The target is an Rv3235 family protein from Rhodococcus. Its site lies mainly on β-strands, where a 69-residue minibinder rests its N-terminal loop and its first and third helices.

Target sequence: MLRRPRKTPHNGTSPSTGFTHAPEPRLVGADIFWNRSLRLVLETVDRRRNPRQLKGVLTPSALEVVARLYTSDFSARKLGGAAVHRTHLQAVSESTAEVCATYTRGTQTFAVAGRIDHTDETGWTVTALHVV

Starting binder: MGPFTDEDLNVALRARAELRSKKGEKISEEQEKRIREANKEFVKESEGKNEEEKEKLLEKKINDFVKSQ

Predicted structure:
């Protein structure tokens, strides 16, 4: 019986400064979806996008929230256009995430909170939304 | 991108609490206390940290708040 002295070299410790852990593929898609959806939502609240363009991205109940802001005299618009500052996603299950973001208008900071859900038929959709 | 501050945590936690609130829409005194305590912890724990460390701390505080609701 012969032992091969050739162990896999231990020099595989490349300094990896990227992610500590790779997210699950579905959760990567969730993060991309939330960032895109958030942009669409904020553009709509700013009246730069028609709410009907969010059909299929938002459920009817979430869309109603945005549509009400679109039609209302939303005073924060006078502070300037919404600019996303940070986004956050916390997986609750493999098919649900609680999401939020901060955004600015001029010098003031605001937030969005929501929920996204995945089904095989629809993919990700925004199912709950609150815009501060 | 500007620096992380306790205002970022404050508005994020407030939006989350309001999303979970009942029709009354106002955050309960208990939720207000939880938000204030989380902000105090963030300020204290973020002392001396660089921006990347503050970002991770902010995300942890948001995650903890979500899990405890």
């Amino acid at each position: 019986m012969l032992r091969r002295p050739r162990k896999t070299p231990h020099n595989g410790t490349s300094p990896s400064t990227g992610f500590t852990h790779a997210p699950e593929p579905r959760l990567v898609g969730a993060d991309i979806f939330w960032n895109r959806s958030l942009r669409l939502v904020l553009e709509t609240v700013d009246r730069r996008r028609n709410p009907r363009q969010l059909k299929g991205v938002l459920t009817p109940s979430a869309l109603e929230v945005v549509a009400r802001l679109y039609t209302s005299d939303f005073s924060a618009r006078k502070l300037g256009g919404a600019a996303v500052h940070r986004t956050h996603l916390q997986a609750v299950s493999e098919s649900t995430a609680e999401v939020c973001a901060t955004y600015t208008r001029g010098t003031q900071t605001f937030a969005v909170a929501g929920r996204i859900d995945h089904t095989d038929e629809t993919g990700w959709t925004v199912t709950a939304l609150h815009v501060v | 991108m500007g620096p992380f501050t306790d205002e970022d945590l404050n508005v994020a936690l407030r939006a989350r609490a309001e999303l979970r609130s009942k029709k009354g829409e106002k955050i309960s005194e208990e939720q207000e206390k939880r938000i204030r305590e989380a902000n105090k912890e963030f300020v204290k724990e973020s002392e001396g940290k660089n921006e990347e460390e503050k970002e991770k701390l902010l995300e942890k505080k948001i995650n903890d708040f979500v899990k405890s609701q």

All structures and outcomes here come from comparing computed models, not from measurements. Substitutions are always in the binder, and each mutant is built on and judged against the baseline, the best design so far.

## Mutant 1

F4→L with L19→I: good idea or bad idea for binding?

Prediction: Bad idea; modelled binding drops sharply. In the baseline, loop residue F4 rests on target R86, while L19 in helix 1 nestles among target A113, G114, A128, L129 and H130. The mutant cannot be placed reliably. Isoleucine's branch near the backbone may fit that patch poorly, but either substitution could be responsible.

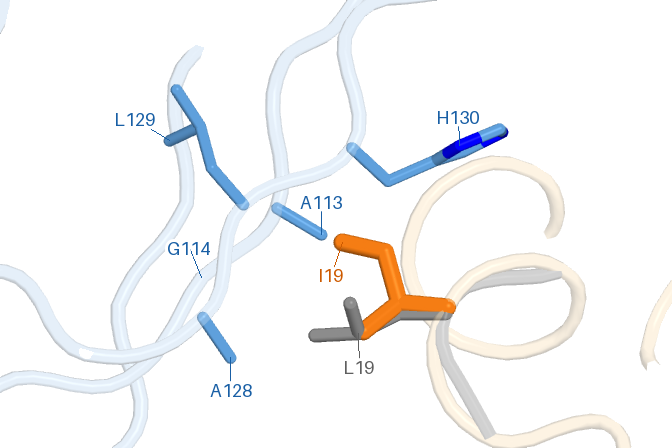
L19→I beside target A113, G114 and H130, overlaid on the baseline pose, with the old side chain gray, the new one orange and target residues blue. Throughout, dashed lines are the polar contacts of just the one model drawn; a bond that most other predictions lack is treated as absent in the text.

## Mutant 2

Is V11→W with I62→T a favourable change?

Prediction: No, it is predicted to be unfavourable. V11 in helix 1 lies against target T109, F110 and A111, and I62 in helix 3 against target H88 and C100. One position gains bulk and the other loses hydrophobic surface, but no dependable pose emerges, and their effects cannot be separated.

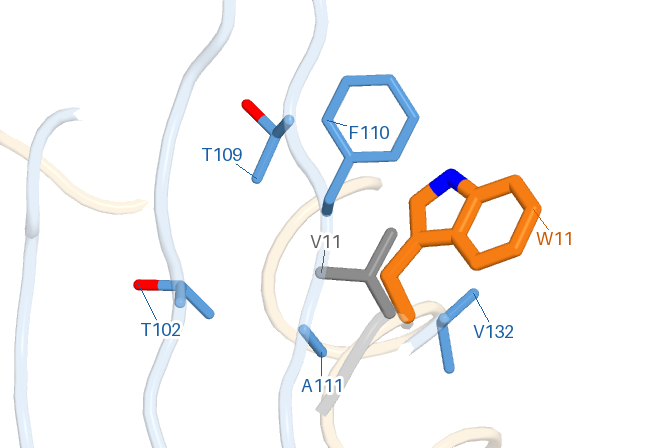
V11→W overlaid on the baseline pose, near target T109, F110 and A111.

## Mutant 3

Would V11→K make the binder hold the target any differently?

Prediction: Yes, more strongly in the model, and this becomes the baseline. K11 keeps only target T109 of valine's partners, but binder E7 now meets T109 too, and binder D8 hydrogen-bonds to target T102. A flexible, polar-tipped side chain may help helix 1 settle against these threonines.

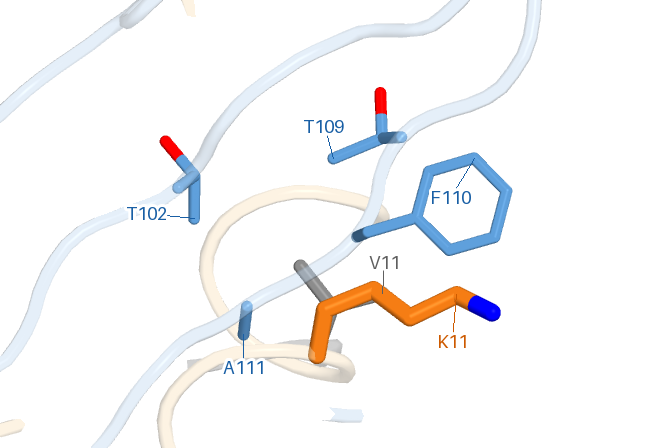
V11→K with target T102, T109, F110 and A111.

## Mutant 4

How is binding affected by K11→G?

Prediction: Negatively, with a large computed loss. Binder positions 7 and 11 both leave target T109, and glycine only grazes target A111, although binder R16 gains target A113. Glycine offers no side chain for packing and may also loosen the helix.

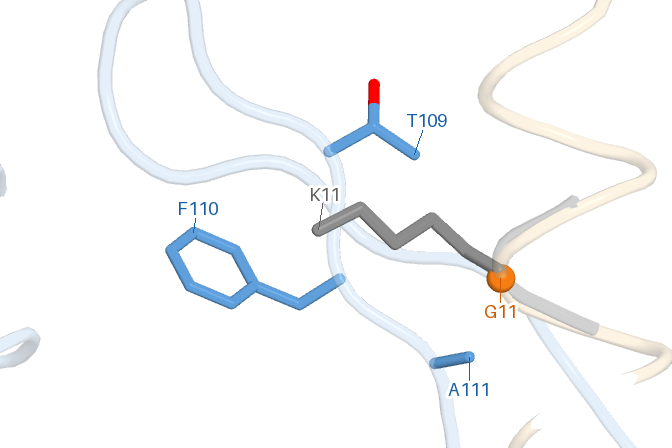
K11→G with target T109, F110 and A111.

## Mutant 5

Is K23→I a good idea or a bad one?

Prediction: A bad one; expected affinity falls steeply. Loop residue K23 sits near target R68, so removing its like charge might seem helpful. Yet the mutant has no trustworthy pose, and the contacts do not explain why.

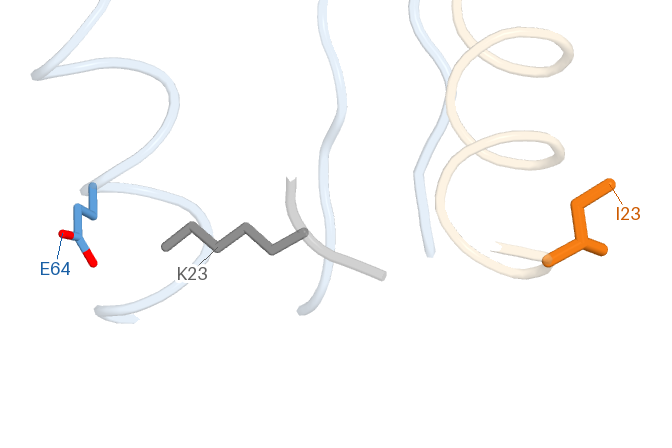
K23→I overlaid on the baseline pose, with target E64.

## Mutant 6

Does M1→Q with K11→A favour binding?

Prediction: It is about neutral for modelled binding, so the baseline stays. The binder's first residue loses its hold on target H85, A11 touches target F110 instead of T109, and binder E7 also leaves T109. In this pairing those contacts seem dispensable, and helix-friendly alanine appears better tolerated than glycine.

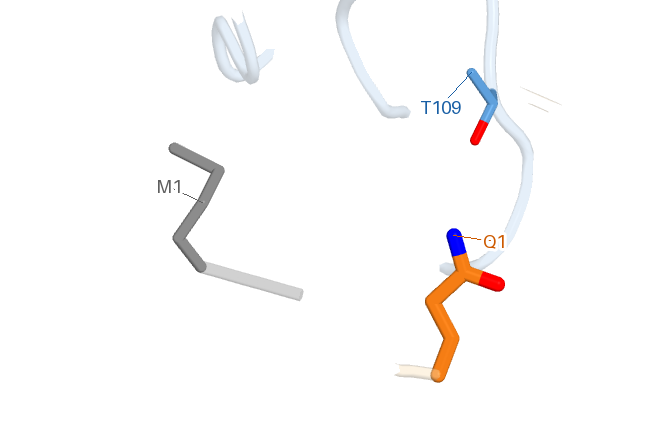
M1→Q with target T109, the old binder overlaid on the new pose.

## Mutant 7

Would F4→L alone bind any differently from the baseline?

Prediction: Yes, it is predicted to bind far more strongly, and it is carried forward. Where F4 leans on target R86, L4 only brushes H85 and R86. Binder M1 now reaches R86, and binder E51 forms a salt bridge with it, so removing the ring may free the arginine for better partners. This also casts suspicion on L19→I in mutant 1.

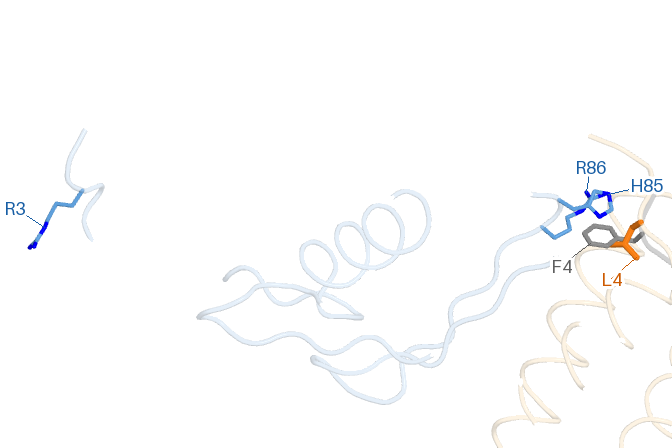
F4→L with target R3, H85 and R86.

## Mutant 8

How does binding respond to M1→Q with R16→H?

Prediction: Positively; computed binding improves, and both substitutions join the baseline. Q1 keeps target H85 but releases R86. In helix 1, R16's salt bridge to target E98 and hydrogen bonds to the V99 and G114 backbone give way to H16 packing against target C100 and A113. Binder A15 gains target A113, and binder K67 gains target Q90. A compact ring may suit these small strand residues, though neither substitution is tested alone.

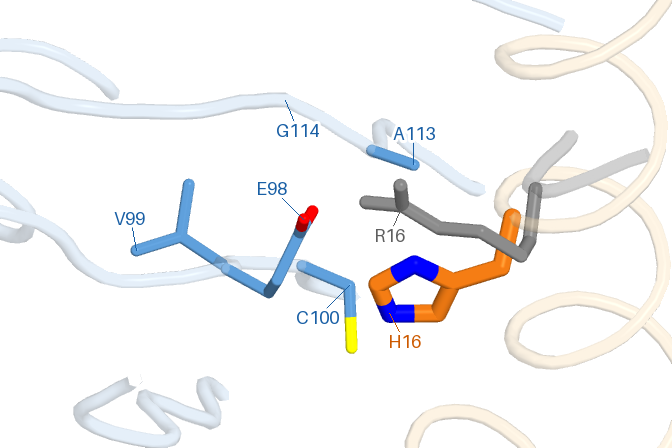
R16→H with target E98, V99, C100, A113 and G114.

## Mutant 9

D8→P: good or bad for binding?

Prediction: Bad; predicted affinity plunges. D8 in helix 1 hydrogen-bonds to target H85 and T102, whereas proline merely rests on H85. Binder G2 loses its backbone hydrogen bonds to target H85 and R86, and binder E51 its salt bridge. Proline lacks aspartate's hydrogen-bonding group and may distort the helix as well.

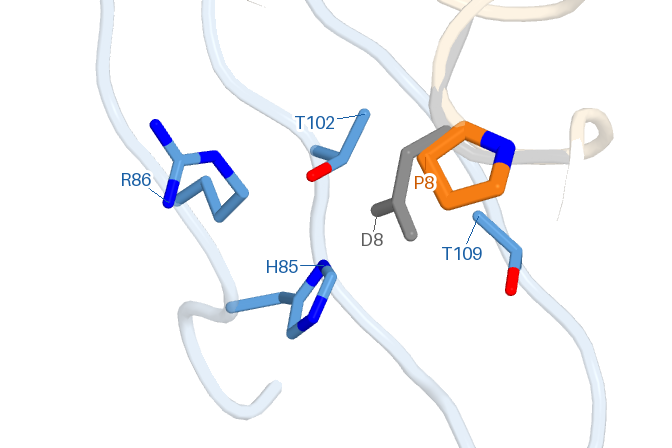
D8→P with target H85, R86 and T102.

## Mutant 10

Would you call D8→E with V66→L favourable?

Prediction: No, modelled binding weakens. E8 keeps aspartate's hydrogen bonds and adds a salt bridge to target R86, while L66 in helix 3 covers target Q90 as well as valine's partner, E98. However, binder G2 loses its bond to R86 and binder K67 leaves Q90. The longer side chains may displace useful neighbours, with each one's share unknown.

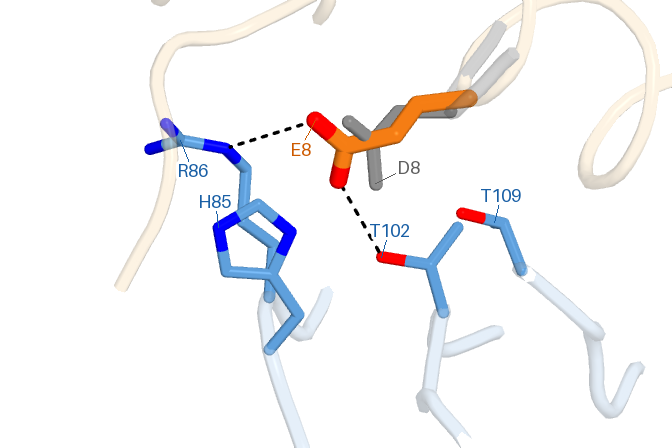
D8→E with target H85, R86 and T102.

## Mutant 11

Would I62→T alone change how tightly the binder holds?

Prediction: Yes, it is expected to bind far more weakly. I62 lies against target H88 and C100, and with threonine no convincing pose is found. A smaller, polar side chain probably cannot supply the hydrophobic packing that anchors helix 3.

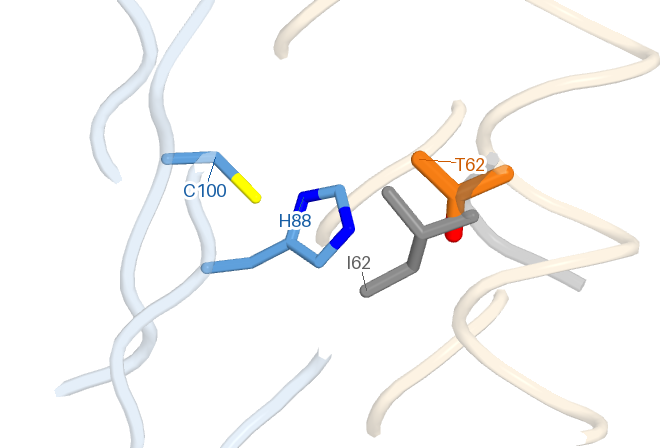
I62→T with target H88 and C100.

## Mutant 12

How is binding affected by E55→W with I62→L?

Prediction: Very negatively, according to the model. In helix 3, W55 trades a salt bridge with target R86 for packing against R86 and T87, while L62 retains target H88 and C100. Binder G2 and E51 also lose their bonds to R86. Disruption of this polar network is a plausible cause, but leucine's different shape may contribute.

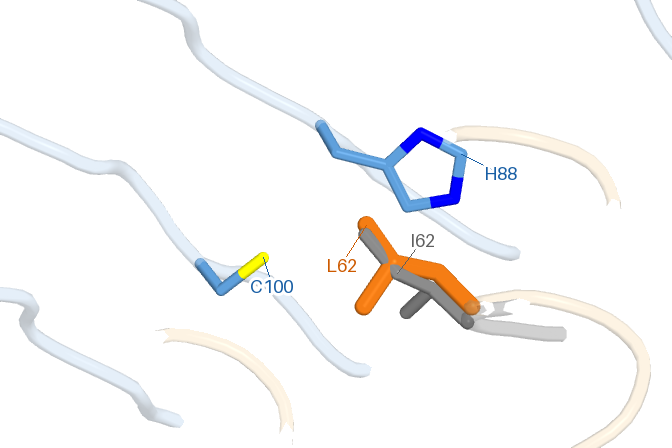
I62→L with target H88 and C100.

## Mutant 13

L19→F: good idea or bad idea?

Prediction: Bad idea; computed binding drops greatly. F19 touches the same target patch as leucine, but binder A15 and H16 lose target A113, and binder G2 its bond to target R86. The larger ring may prop helix 1 away from the strands.

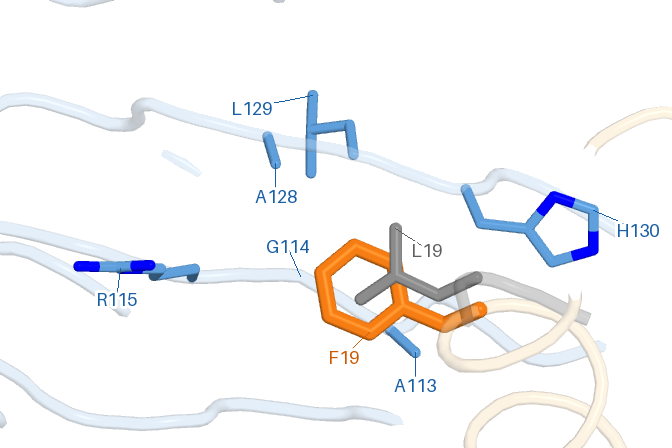
L19→F with target A113, G114, A128, L129 and H130.

## Mutant 14

Is D8→L a favourable substitution?

Prediction: No, it is predicted to be strongly unfavourable. The binder's placement becomes uncertain. Leucine resembles aspartate in shape, but its side chain cannot hydrogen-bond to target H85 or T102, suggesting, as proline does, that those bonds matter.

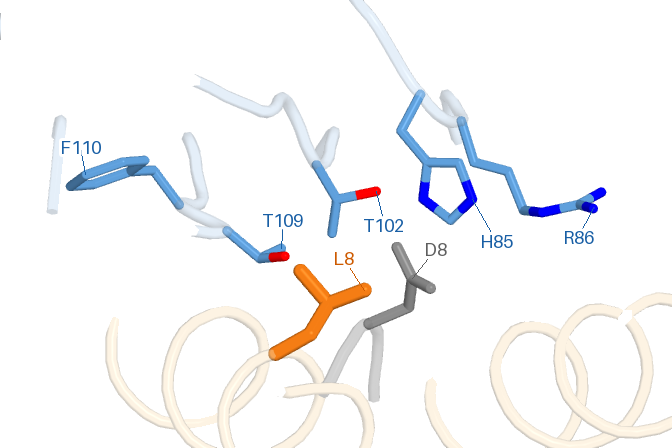
D8→L with target H85, R86 and T102.

## Mutant 15

Would K11→E with K67→M leave binding any different?

Prediction: Yes, much weaker in the model. Baseline K11 lies along target T109 and hydrogen-bonds to its backbone, while K67 in helix 3 touches target Q90. The mutant yields no reliable complex. Another acid near binder E7 and D8 could cause repulsion, though K67→M cannot be excluded as a cause.

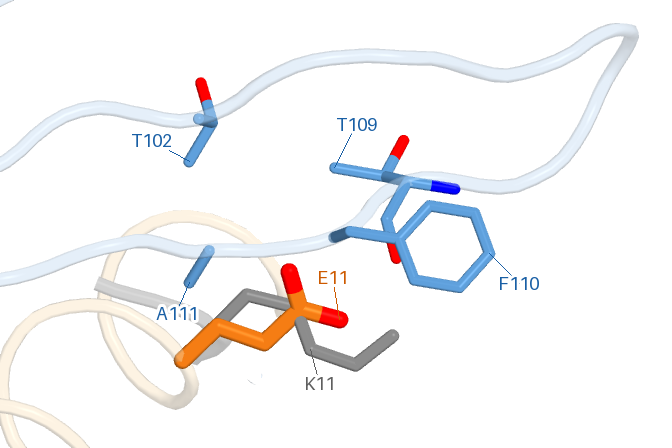
K11→E with target T102, T109, F110 and A111.

## Mutant 16

How does A15→N affect binding?

Prediction: Negatively, and the predicted loss is large. A15 in helix 1 sits against target A111 and A113. The mutant's pose is unresolved, but a larger, polar amide probably fits badly where alanines meet.

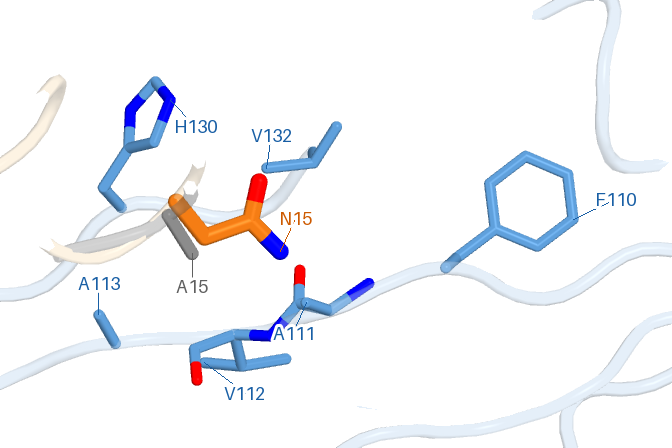
A15→N overlaid on the baseline pose, near target A111 and A113.

## Mutant 17

Is E7→T good or bad for binding?

Prediction: Bad; expected affinity falls a long way. T7 in helix 1 still touches target T109, but binder K11 loses its hydrogen bond there. Binder D8 also stops packing against target T102, and binder K67 against target Q90. Glutamate may help position K11, one helical turn away.

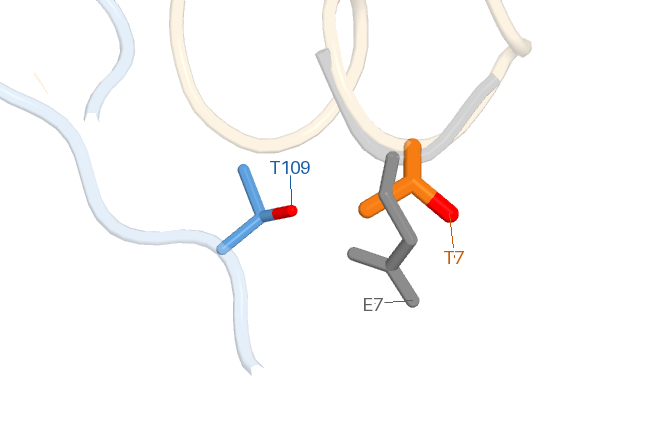
E7→T with target T109.

## What the target wants

The best design is mutant 8, which carries M1→Q, F4→L, V11→K and R16→H and is predicted to bind far better than the start.

Final binder: QGPLTDEDLNKALRAHAELRSKKGEKISEEQEKRIREANKEFVKESEGKNEEEKEKLLEKKINDFVKSQ

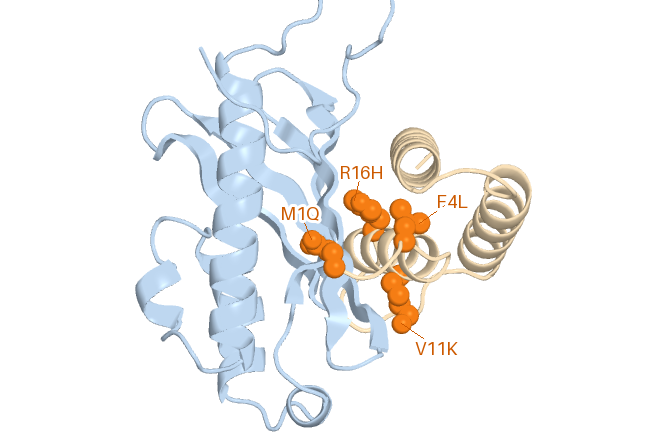
The final complex, with the target pale blue, the binder pale orange and side chains that differ from the start as orange spheres.

Along binder helix 1, the predictions favour close-fitting side chains: alanine at 15 against target A111 and A113, and leucine at 19 in the patch around target A128. Histidine at 16, tested only alongside Q1, also suits this surface. Earlier in the helix they favour a polar group, with D8 bonding to target H85 and T102, and E7 and K11 meeting target T109.

On helix 3, they favour hydrophobic isoleucine at 62 over target H88 and C100. Target R86 appears best served by binder E51, E55 and the G2 backbone, with leucine rather than phenylalanine at nearby position 4.

The models argue against glycine at binder position 11, proline or leucine at 8, threonine at 7 or 62, asparagine at 15, phenylalanine at 19 and isoleucine at 23. Extra bulk deserves caution, since a side chain can keep or gain contacts while its neighbours lose theirs.